# Antibody recognition of a Hufsiella ginkgonis C-type cytochrome

Target, C-type cytochrome from Hufsiella ginkgonis: MTAVYSSCQDSSQLNYAWYYANGKQLYEQHCQNCHNADGSGLGALIPPLTDTVFMKERSGSLPCLVRDGVKGKMIVGGKPFDGEMPGNNKLADIDIAAVLTYVTNSFGNKQGIYETKRVGACVGVR

Starting antibody Fv, numbered sequentially along each chain: VH: QVQLVQSGAEVKKPGASVKVSCKASGYNFTHDLYHWVRQAPGQRPEWMGWIFPREGIAKYSQKFQDRVNLTRDTSASTVFMELINLRFEDTAIYYCIRNTPKMPWGQGTLVTVSS VL: EIVLTQSPLSLPVTLGQPASISCRSSQDVSKYLGYNNLNWFQQRPGQSPRRLIYKAGKKVSGVPDRFSGSGSGTDFTLRISRVEAEDIGVYYCMQESFPSITFGQGTRLEIK

Backbone model:
Amino acid sequence: MTAVYSSCQDSSQLNYAWYYANGKQLYEQHCQNCHNADGSGLGALIPPLTDTVFMKERSGSLPCLVRDGVKGKMIVGGKPFDGEMPGNNKLADIDIAAVLTYVTNSFGNKQGIYETKRVGACVGVR
Amino acid sequence: QVQLVQSGAEVKKPGASVKVSCKASGYNFTHDLYHWVRQAPGQRPEWMGWIFPREGIAKYSQKFQDRVNLTRDTSASTVFMELINLRFEDTAIYYCIRNTPKMPWGQGTLVTVSS
Amino acid sequence: EIVLTQSPLSLPVTLGQPASISCRSSQDVSKYLGYNNLNWFQQRPGQSPRRLIYKAGKKVSGVPDRFSGSGSGTDFTLRISRVEAEDIGVYYCMQESFPSITFGQGTRLEIK
């Protein structure tokens, strides 16, 4: 089968690769100035994206945080944060899925593809 | 500043194979997709596939899927395109492209298939 | 497969005048991604192509203001408001969507 290359790769791996790579670019454009290239945030002012427990437990609500931003207090890694995060309401759902795929696979987590249909159904919507 | 440096031109006979290298400079080699595209004289560019070096995942165009293999060496920040069973119509300039906002192209590698 | 058809294939223009290049897609480019991932490249003689426009209308950093892109779905346009001598070359549209990545045939811009 030397004449037949890669025809057997499944579509989920191809989708993951595309989402991750394009999500990195969106992260650099919209997120990195505050959260840094390594996701470390800034002390007590900007929460880290490296807290894997927070990112896993809040996985369902991450699209709402990205789209709508954050106002008010939250706890990340046992530390309080009371700053504001601006929303990104002009990003398409697939863009939010791509940036979340990058974020949830780059900073100590490996959650796989963040599927686009999850973006429209944020957990904790009131 | 050149971000992608490709291997030199090749002359091949029909039925042979060619492997073109593309070394990326700069940050985050494994986090970007790398496309391979060819352009025969006077023709439109033809997309051959992309590779995602972090995972080694490659997607191929239907036209080339049986004859092209995309690989990488992460320690050398290099992606490779191998095309087998070469034909006269495979004579073209082969380019790697880093999928970033500017989409920089390598300098190109001329592959000439000649008997 | 999504086929891109450019018109005209050859475009002679007078310096200082506007130029317009059309790219028509066989299918709605936004169907798979939810946005029009339509790009325009410029290839000057003897050079590698460079990207001018992405997502149908967004200019790449460093691209002159005289270039603009517009359109959606199946019909897209690259406009040069005032052609300069350095604009000579071949212009390609390119789309990236599932299932494919394809280029148009190119439009050769020449000074008449």
């Amino acid at each position: 089968m030397t004449a037949v290359y890669s025809s057997c790769q499944d579509s989920s791996q191809l989708n993951y690769a595309w989402y991750y790579a394009n999500g990195k670019q969106l992260y650099e454009q919209h997120c990195q100035n505050c959260h840094n290239a390594d996701g470390s945030g800034l002390g007590a002012l900007i929460p880290p994206l490296t807290d894997t427990v927070f990112m896993k437990e809040r996985s369902g609500s991450l699209p709402c945080l990205v789209r709508d931003g954050v106002k008010g207090k939250m706890i990340v890694g046992g530390k309080p944060f009371d700053g504001e995060m601006p929303g990104n309401n002009k990003l398409a759902d697939i863009d939010i899925a791509a940036v979340l795929t990058y974020v949830t696979n780059s900073f100590g987590n490996k959650q796989g593809i963040y599927e686009t249909k999850r973006v429209g159904a944020c957990v904790g919507v009131r | 500043q050149v971000q992608l440096v490709q291997s030199g031109a090749e002359v091949k006979k029909p039925g042979a194979s060619v492997k073109v290298s593309c070394k990326a400079s700069g940050y985050n080699f494994t986090h970007d997709l790398y496309h391979w595209v060819r352009q025969a004289p006077g023709q439109r560019p033809e997309w051959m596939g992309w590779i995602f070096p972090r995972e080694g995942i490659a997607k191929y165009s239907q036209k080339f899927q049986d004859r092209v293999n995309l690989t990488r060496d992460t320690s050398a920040s290099t992606v490779f395109m191998e095309l087998i069973n070469l034909r006269f119509e495979d004579t073209a300039i082969y380019y790697c492209i880093r999928n970033t906002p500017k989409m920089p192209w390598g300098q190109g590698t001329l592959v000439t298939v000649s008997s | 497969e999504i086929v891109l058809t450019q018109s005209p294939l050859s475009l002679p223009v007078t310096l200082g005048q506007p130029a317009s290049i059309s790219c028509r897609s066989s299918q709605d480019v936004s169907k798979y991604l939810g946005y029009n991932n339509l790009n325009w490249f410029q290839q000057r003689p003897g050079q590698s192509p460079r990207r001018l426009i992405y997502k149908a209308g967004k200019k790449v950093s460093g691209v002159p203001d005289r270039f603009s892109g517009s359109g959606s779905g199946t019909d897209f346009t690259l406009r040069i408001s005032r052609v300069e001598a350095e604009d000579i070359g071949v212009y390609y549209c390119m789309q990236e969507s599932f299932p494919s990545i394809t280029f148009g045939q190119g439009t050769r811009l020449e000074i008449k």

All structures and binding effects here are computed estimates that await experimental confirmation.

## Round 1

The mutation set heavy H31T + heavy N99Y + light K31D is predicted to outperform the starting design. In CDR-H3, heavy N99 offers only a backbone hydrogen bond to target Q25. Tyrosine keeps it, lies against target W18, A21 and N22, and hydrogen-bonds to N22, plausibly suiting a helix face that is both greasy and polar. Heavy T31 adds a hydrogen bond to target K24, while light D31 only grazes target W18. The credit cannot be divided, and all three carry forward as the running best.

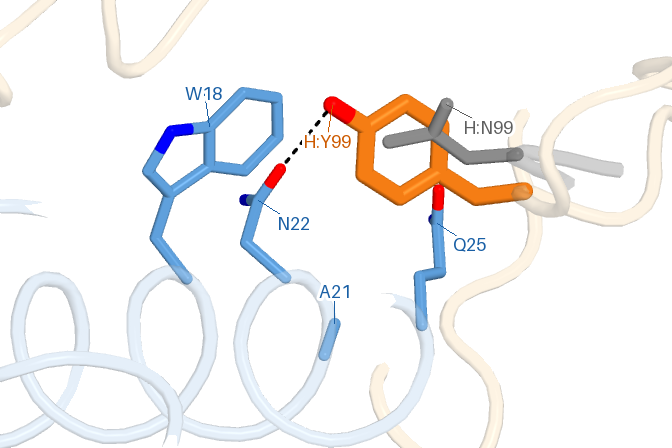
Heavy N99Y beside target W18, A21, N22 and Q25, with the old side chain gray, the new one orange and target residues blue. These views use one predicted model apiece and draw its polar contacts as dashes; the text follows the consensus of the predictions, so the two can differ.

## Round 2

If heavy D32Y + heavy Y99W + light E96D goes ahead, the running best is expected to remain the better binder. Heavy Y32 trades a salt bridge with target K24 for packing there and a hydrogen bond to target E28. Heavy W99 keeps the packing but loses the hydrogen bond to target N22. Light 96 is peripheral either way, so the two lost polar contacts are the likelier cost.

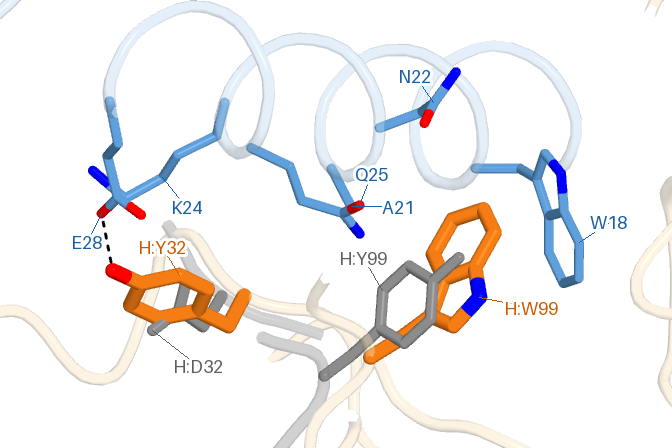
Heavy Y99W and D32Y with target W18, A21, N22, K24, Q25 and E28.

## Round 3

As a result of heavy D32G + light L33I + light Y35L, much predicted affinity is lost. No reliable binding arrangement emerges, so explanations rest on the old contacts. Glycine cannot pair with target K24, leucine cannot replace light Y35's hydrogen bond to target D95, and isoleucine reshapes the contact with target Y19, N22 and I94.

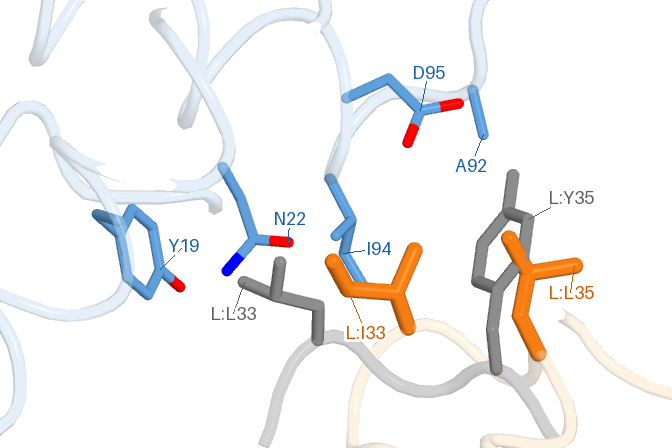
Light L33I and Y35L laid onto the earlier design's pose, with target Y19, N22, A92, I94 and D95.

## Round 4

Predicted affinity after heavy E55L + heavy A58T + light Y32A stands far below that of the running best. The placement of this variant is uncertain. Alanine removes the light-chain ring that rests on target N15 and Y19, a plausible cost. The CDR-H2 mutations alter a faint contact with target Y16 and a residue whose backbone bonds to target Q9.

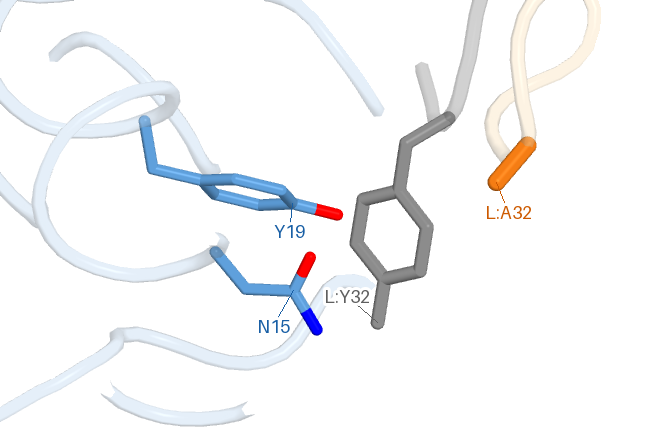
Light Y32A with target N15 and Y19.

## Round 5

For heavy T31D + heavy D32Y + light F98N, the model gives severely impaired binding. The salt bridge to target K24 moves from heavy 32 to heavy 31, but relocating it does not rescue this set. Light N98 gives up phenylalanine's packing on target L14, N15 and W18, and heavy R54 loses its hydrogen bond to target Y16.

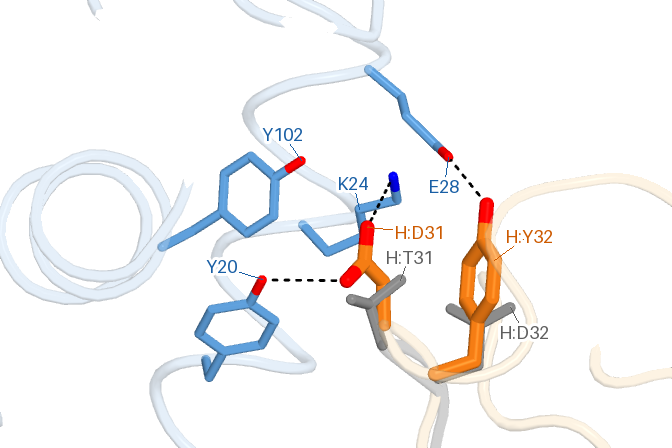
Heavy T31D and D32Y with target Y20, K24, E28 and Y102.

## Round 6

For heavy D32Y + heavy R54K + heavy I57D, predicted binding is much lower. No dependable complex is modelled. Arginine at heavy 54 hydrogen-bonds to target Y16, Y20 and the N105 backbone, a network that lysine's single amine probably cannot span. Heavy D57 puts a charge where isoleucine packs against target Q13 and A17, and the acid facing target K24 is gone again.

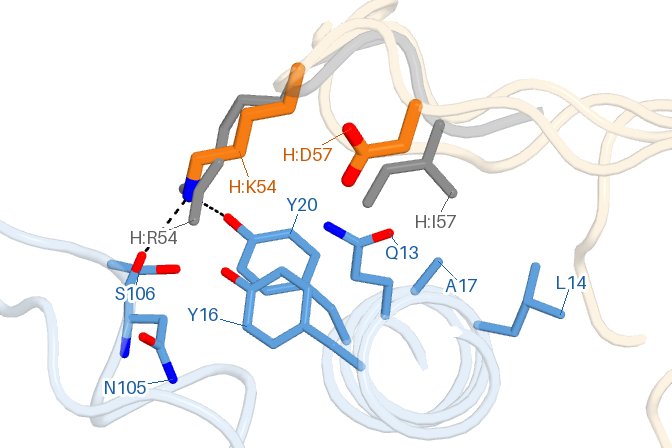
Heavy R54K and I57D with target Q13, L14, Y16, A17, Y20, N105 and S106.

## Round 7

The set heavy N28G + heavy T31E + light Y35E is predicted to underperform the running best by a wide margin. Its binding geometry is unresolved. Both heavy mutations replace residues that touch target K24. Light E35 substitutes an acid for a hydrogen-bond donor to target D95, which may cause repulsion.

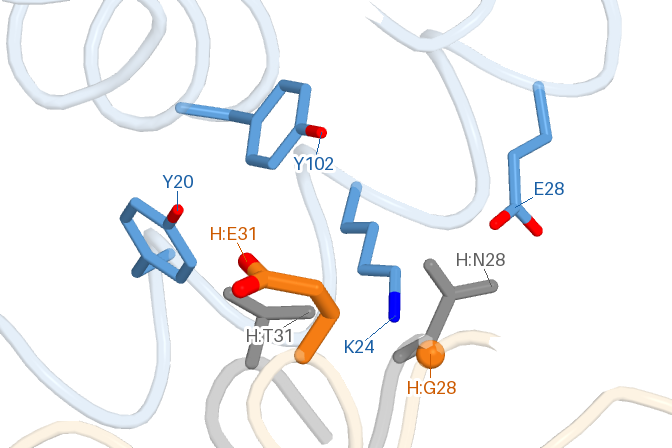
Heavy T31E and N28G laid onto the earlier design's pose, with target Y20, K24, E28 and Y102.

## Round 8

With heavy P101I + light Y32I, the running best is expected to be outperformed. In CDR-H3, isoleucine extends proline's contact with target Q25 to Q29. In CDR-L1, isoleucine keeps target N15 and Y19 and adds W18. Broader nonpolar coverage may outweigh the loss of light K55's salt bridge to target D95. Both mutations enter the running best.

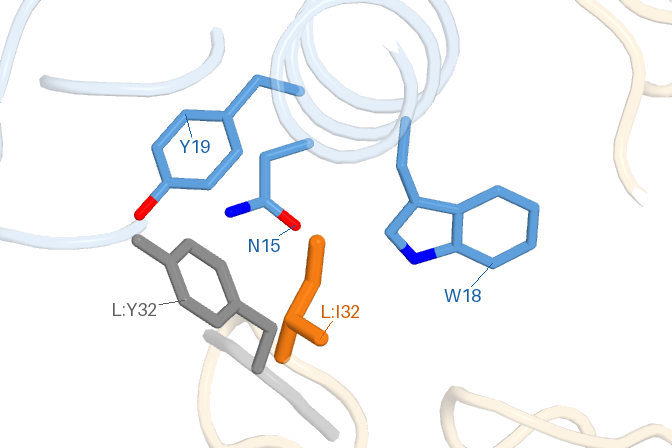
Light Y32I with target N15, W18 and Y19.

## Round 9

Heavy R54E + heavy I101L brings a large loss of predicted affinity. Heavy E54 finds a salt bridge with target K110 but abandons arginine's hydrogen bonds to target Y16, Y20 and N105. Heavy L101 keeps target Q29 and gains a backbone bond to E28, but leaves Q25. The new contacts appear to be a poor exchange for the old.

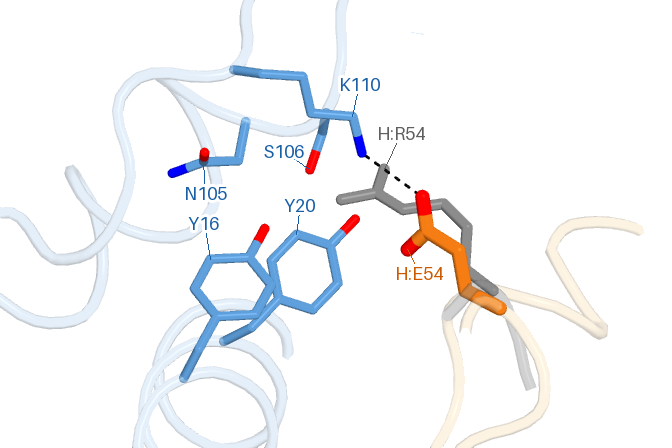
Heavy R54E with target Y16, Y20, N105, S106 and K110.

## Round 10

After heavy D32G + heavy F52D + light L33Q, modelled affinity lies well beneath that of the running best. The variant has no trustworthy placement. Besides removing the salt bridge to target K24, it makes two nonpolar contacts polar: heavy F52 on target A17 and Y20, and light L33 on target Y19, N22 and A98. Burying these polar groups would probably be costly.

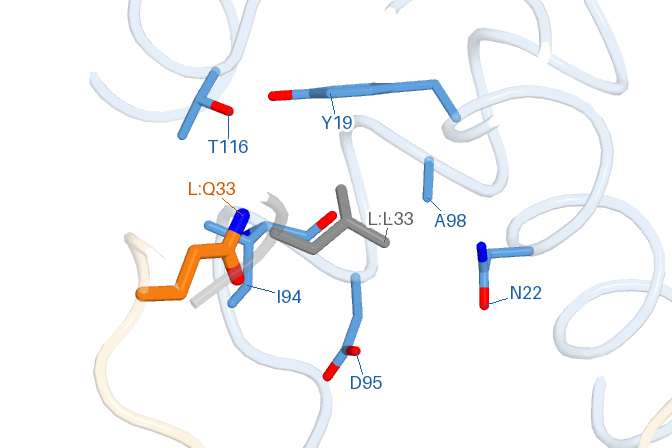
Light L33Q laid onto the earlier design's pose, with target Y19, N22, I94, D95, A98 and T116.

## Round 11

The model reports essentially unaltered binding for heavy T100Q + light Y35M. Heavy 100 only brushes target Q25 in either form. Methionine loses tyrosine's hydrogen bond to target D95 but packs against target N22 and I94, while light K55 regains its salt bridge to D95. These changes may balance, and the running best stays.

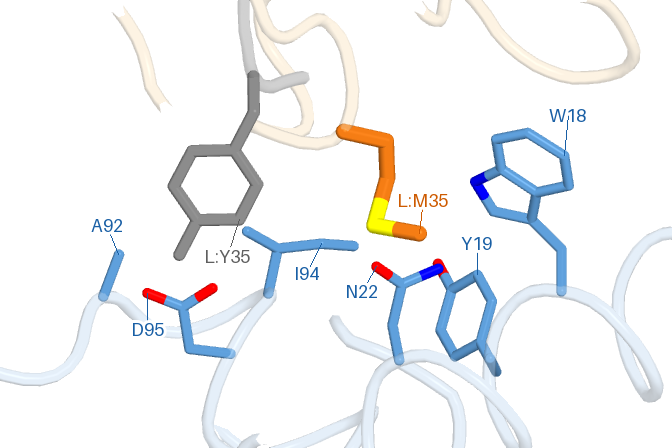
Light Y35M with target W18, Y19, N22, A92, I94 and D95.

## Round 12

For heavy T100S + light L33Y + light Y35N, computed binding is lower. The bulkier light Y33 leaves target Y19, N22 and A98 for A92, D93, I94 and T116, while the short light N35 scarcely reaches target I94 and D95. Heavy S100 stays marginal. Heavy L33 and Y99 both lose target W18, suggesting a less favorable seating on the helix.

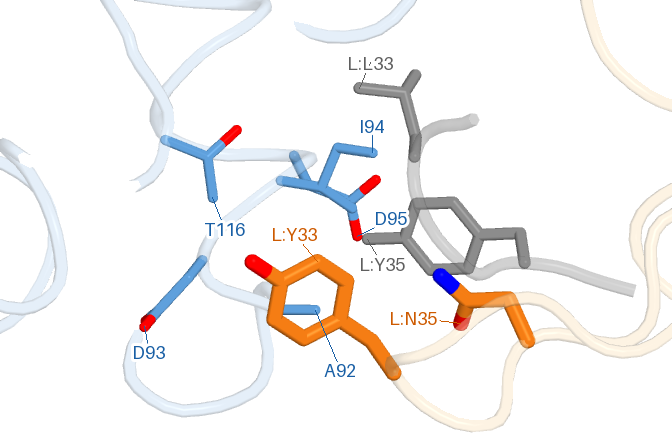
Light L33Y and Y35N, with the old binder laid onto the new pose, beside target A92, D93, I94, D95 and T116.

## Round 13

The set heavy D32T + light G34R + light Y54N is predicted to underperform the running best. Neutral heavy T32 loses the salt bridge to target K24, and light N54 lacks the framework tyrosine's hydrogen bond to target Q29. Light R34, like glycine, only skims target I94, so it seems to offer little in return.

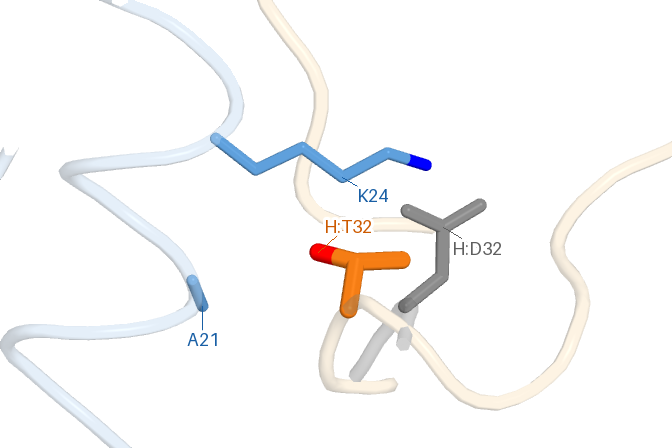
Heavy D32T with target A21 and K24.

## Round 14

If heavy Y27V + heavy Y99R + light L33I is adopted, the running best is expected to bind better than the variant. Heavy R99 retains both hydrogen bonds and the contact with target W18, but no longer packs on A21, N22 or Q25. Heavy V27 loses target A37, and light I33 trades target N22 and A98 for W18 and I94. Any of these packing changes could contribute.

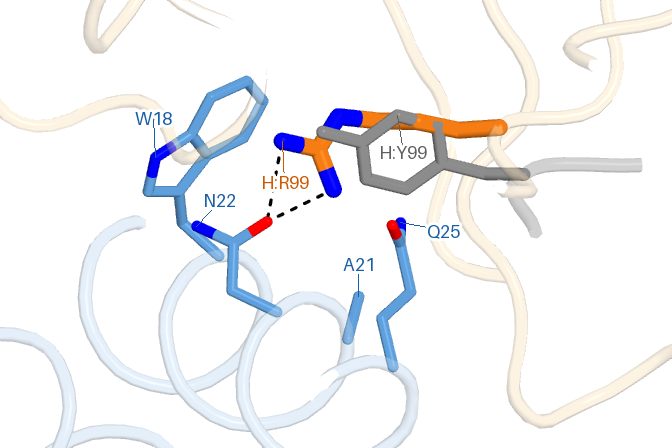
Heavy Y99R with target W18, A21, N22 and Q25.

## Round 15

Through heavy L33A + heavy A58G + heavy I101L, predicted affinity drops steeply. No convincing bound structure results. Alanine probably leaves a gap where heavy L33 meets target W18 and A21, glycine may loosen CDR-H2, and leucine changes the branching against target Q25 and Q29.

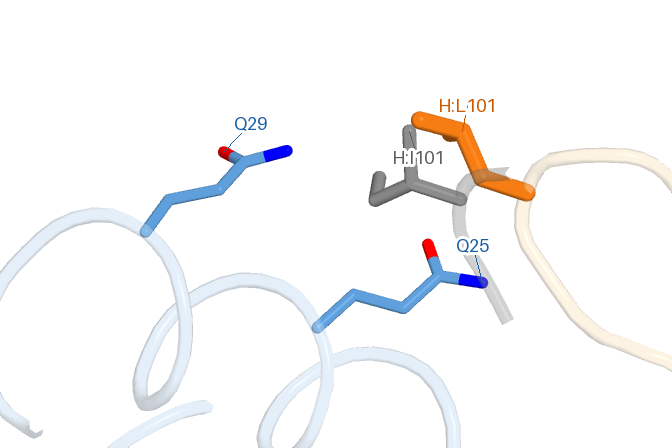
Heavy I101L with target Q25 and Q29.

## Round 16

Predicted affinity after heavy A58H + heavy Y99Q stands about level with that of the running best. Heavy Q99 keeps only the backbone bond to target Q25, while heavy H58 packs on target Q9 and bonds to it through the backbone. Either this gain offsets the loss or tyrosine matters less than its contacts suggest. Neither mutation is kept.

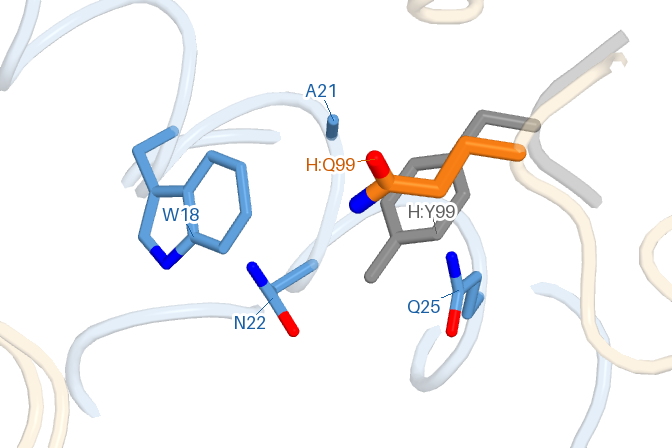
Heavy Y99Q with target W18, A21, N22 and Q25.

## Round 17

For heavy A58I + light D31N + light F98Q, the model gives improved binding. Heavy I58 restores the backbone hydrogen bond to target Q9 that alanine made in earlier designs. Neither light N31 nor light Q98 holds a steady contact, and phenylalanine's packing on target L14 is lost. Elsewhere, heavy H35 meets target W18, heavy E55 meets target Y16, and light K55 pairs with target D95. The benefit may therefore be indirect, as the mutated residues' own contacts explain little. All three carry forward.

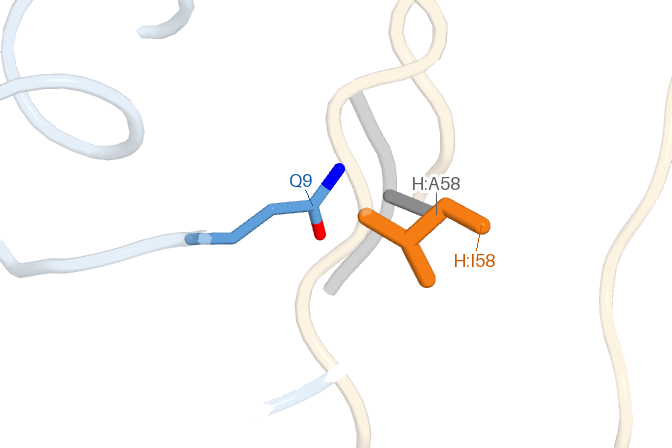
Heavy A58I with target Q9.

## What the predictions favor

The round 17 design is the overall best, predicted to bind far better than the start and with a confidently modelled interface. It carries heavy H31T + A58I + N99Y + P101I and light K31N + Y32I + F98Q.

Final sequence: VH: QVQLVQSGAEVKKPGASVKVSCKASGYNFTTDLYHWVRQAPGQRPEWMGWIFPREGIIKYSQKFQDRVNLTRDTSASTVFMELINLRFEDTAIYYCIRYTIKMPWGQGTLVTVSS VL: EIVLTQSPLSLPVTLGQPASISCRSSQDVSNILGYNNLNWFQQRPGQSPRRLIYKAGKKVSGVPDRFSGSGSGTDFTLRISRVEAEDIGVYYCMQESQPSITFGQGTRLEIK

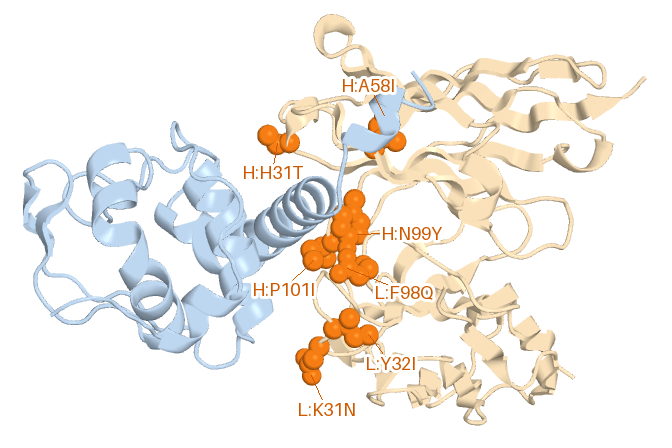
The final complex, with the target pale blue, the binder pale orange and side chains that differ from the start as orange spheres.

The predictions favor nonpolar and aromatic cover for the target's helical surface around L14, A17, W18, Y20 and A21, supplied by heavy L33, W50, F52 and I57. Heavy Y99 and I101 extend this cover to target N22, Q25 and Q29, although glutamine at heavy 99 is tolerated alongside heavy A58H. Target Y19 and I94 suit leucine at light 33 and a large uncharged residue, tyrosine or methionine, at light 35.

The favored polar partners are heavy D32 and T31 for target K24, heavy R54 for target Y16, Y20 and N105, light Y54 for target Q29, and light K55 for target D95. Heavy 58 reaches target Q9 through its backbone.

Every set that replaces heavy D32, heavy R54 or light L33 is predicted to bind worse, as are both containing heavy I101L. The predictions also argue against acids on the nonpolar patches or beside target D95, and against trimming packed side chains to alanine. Because no mutation is tested alone, these preferences remain inferences.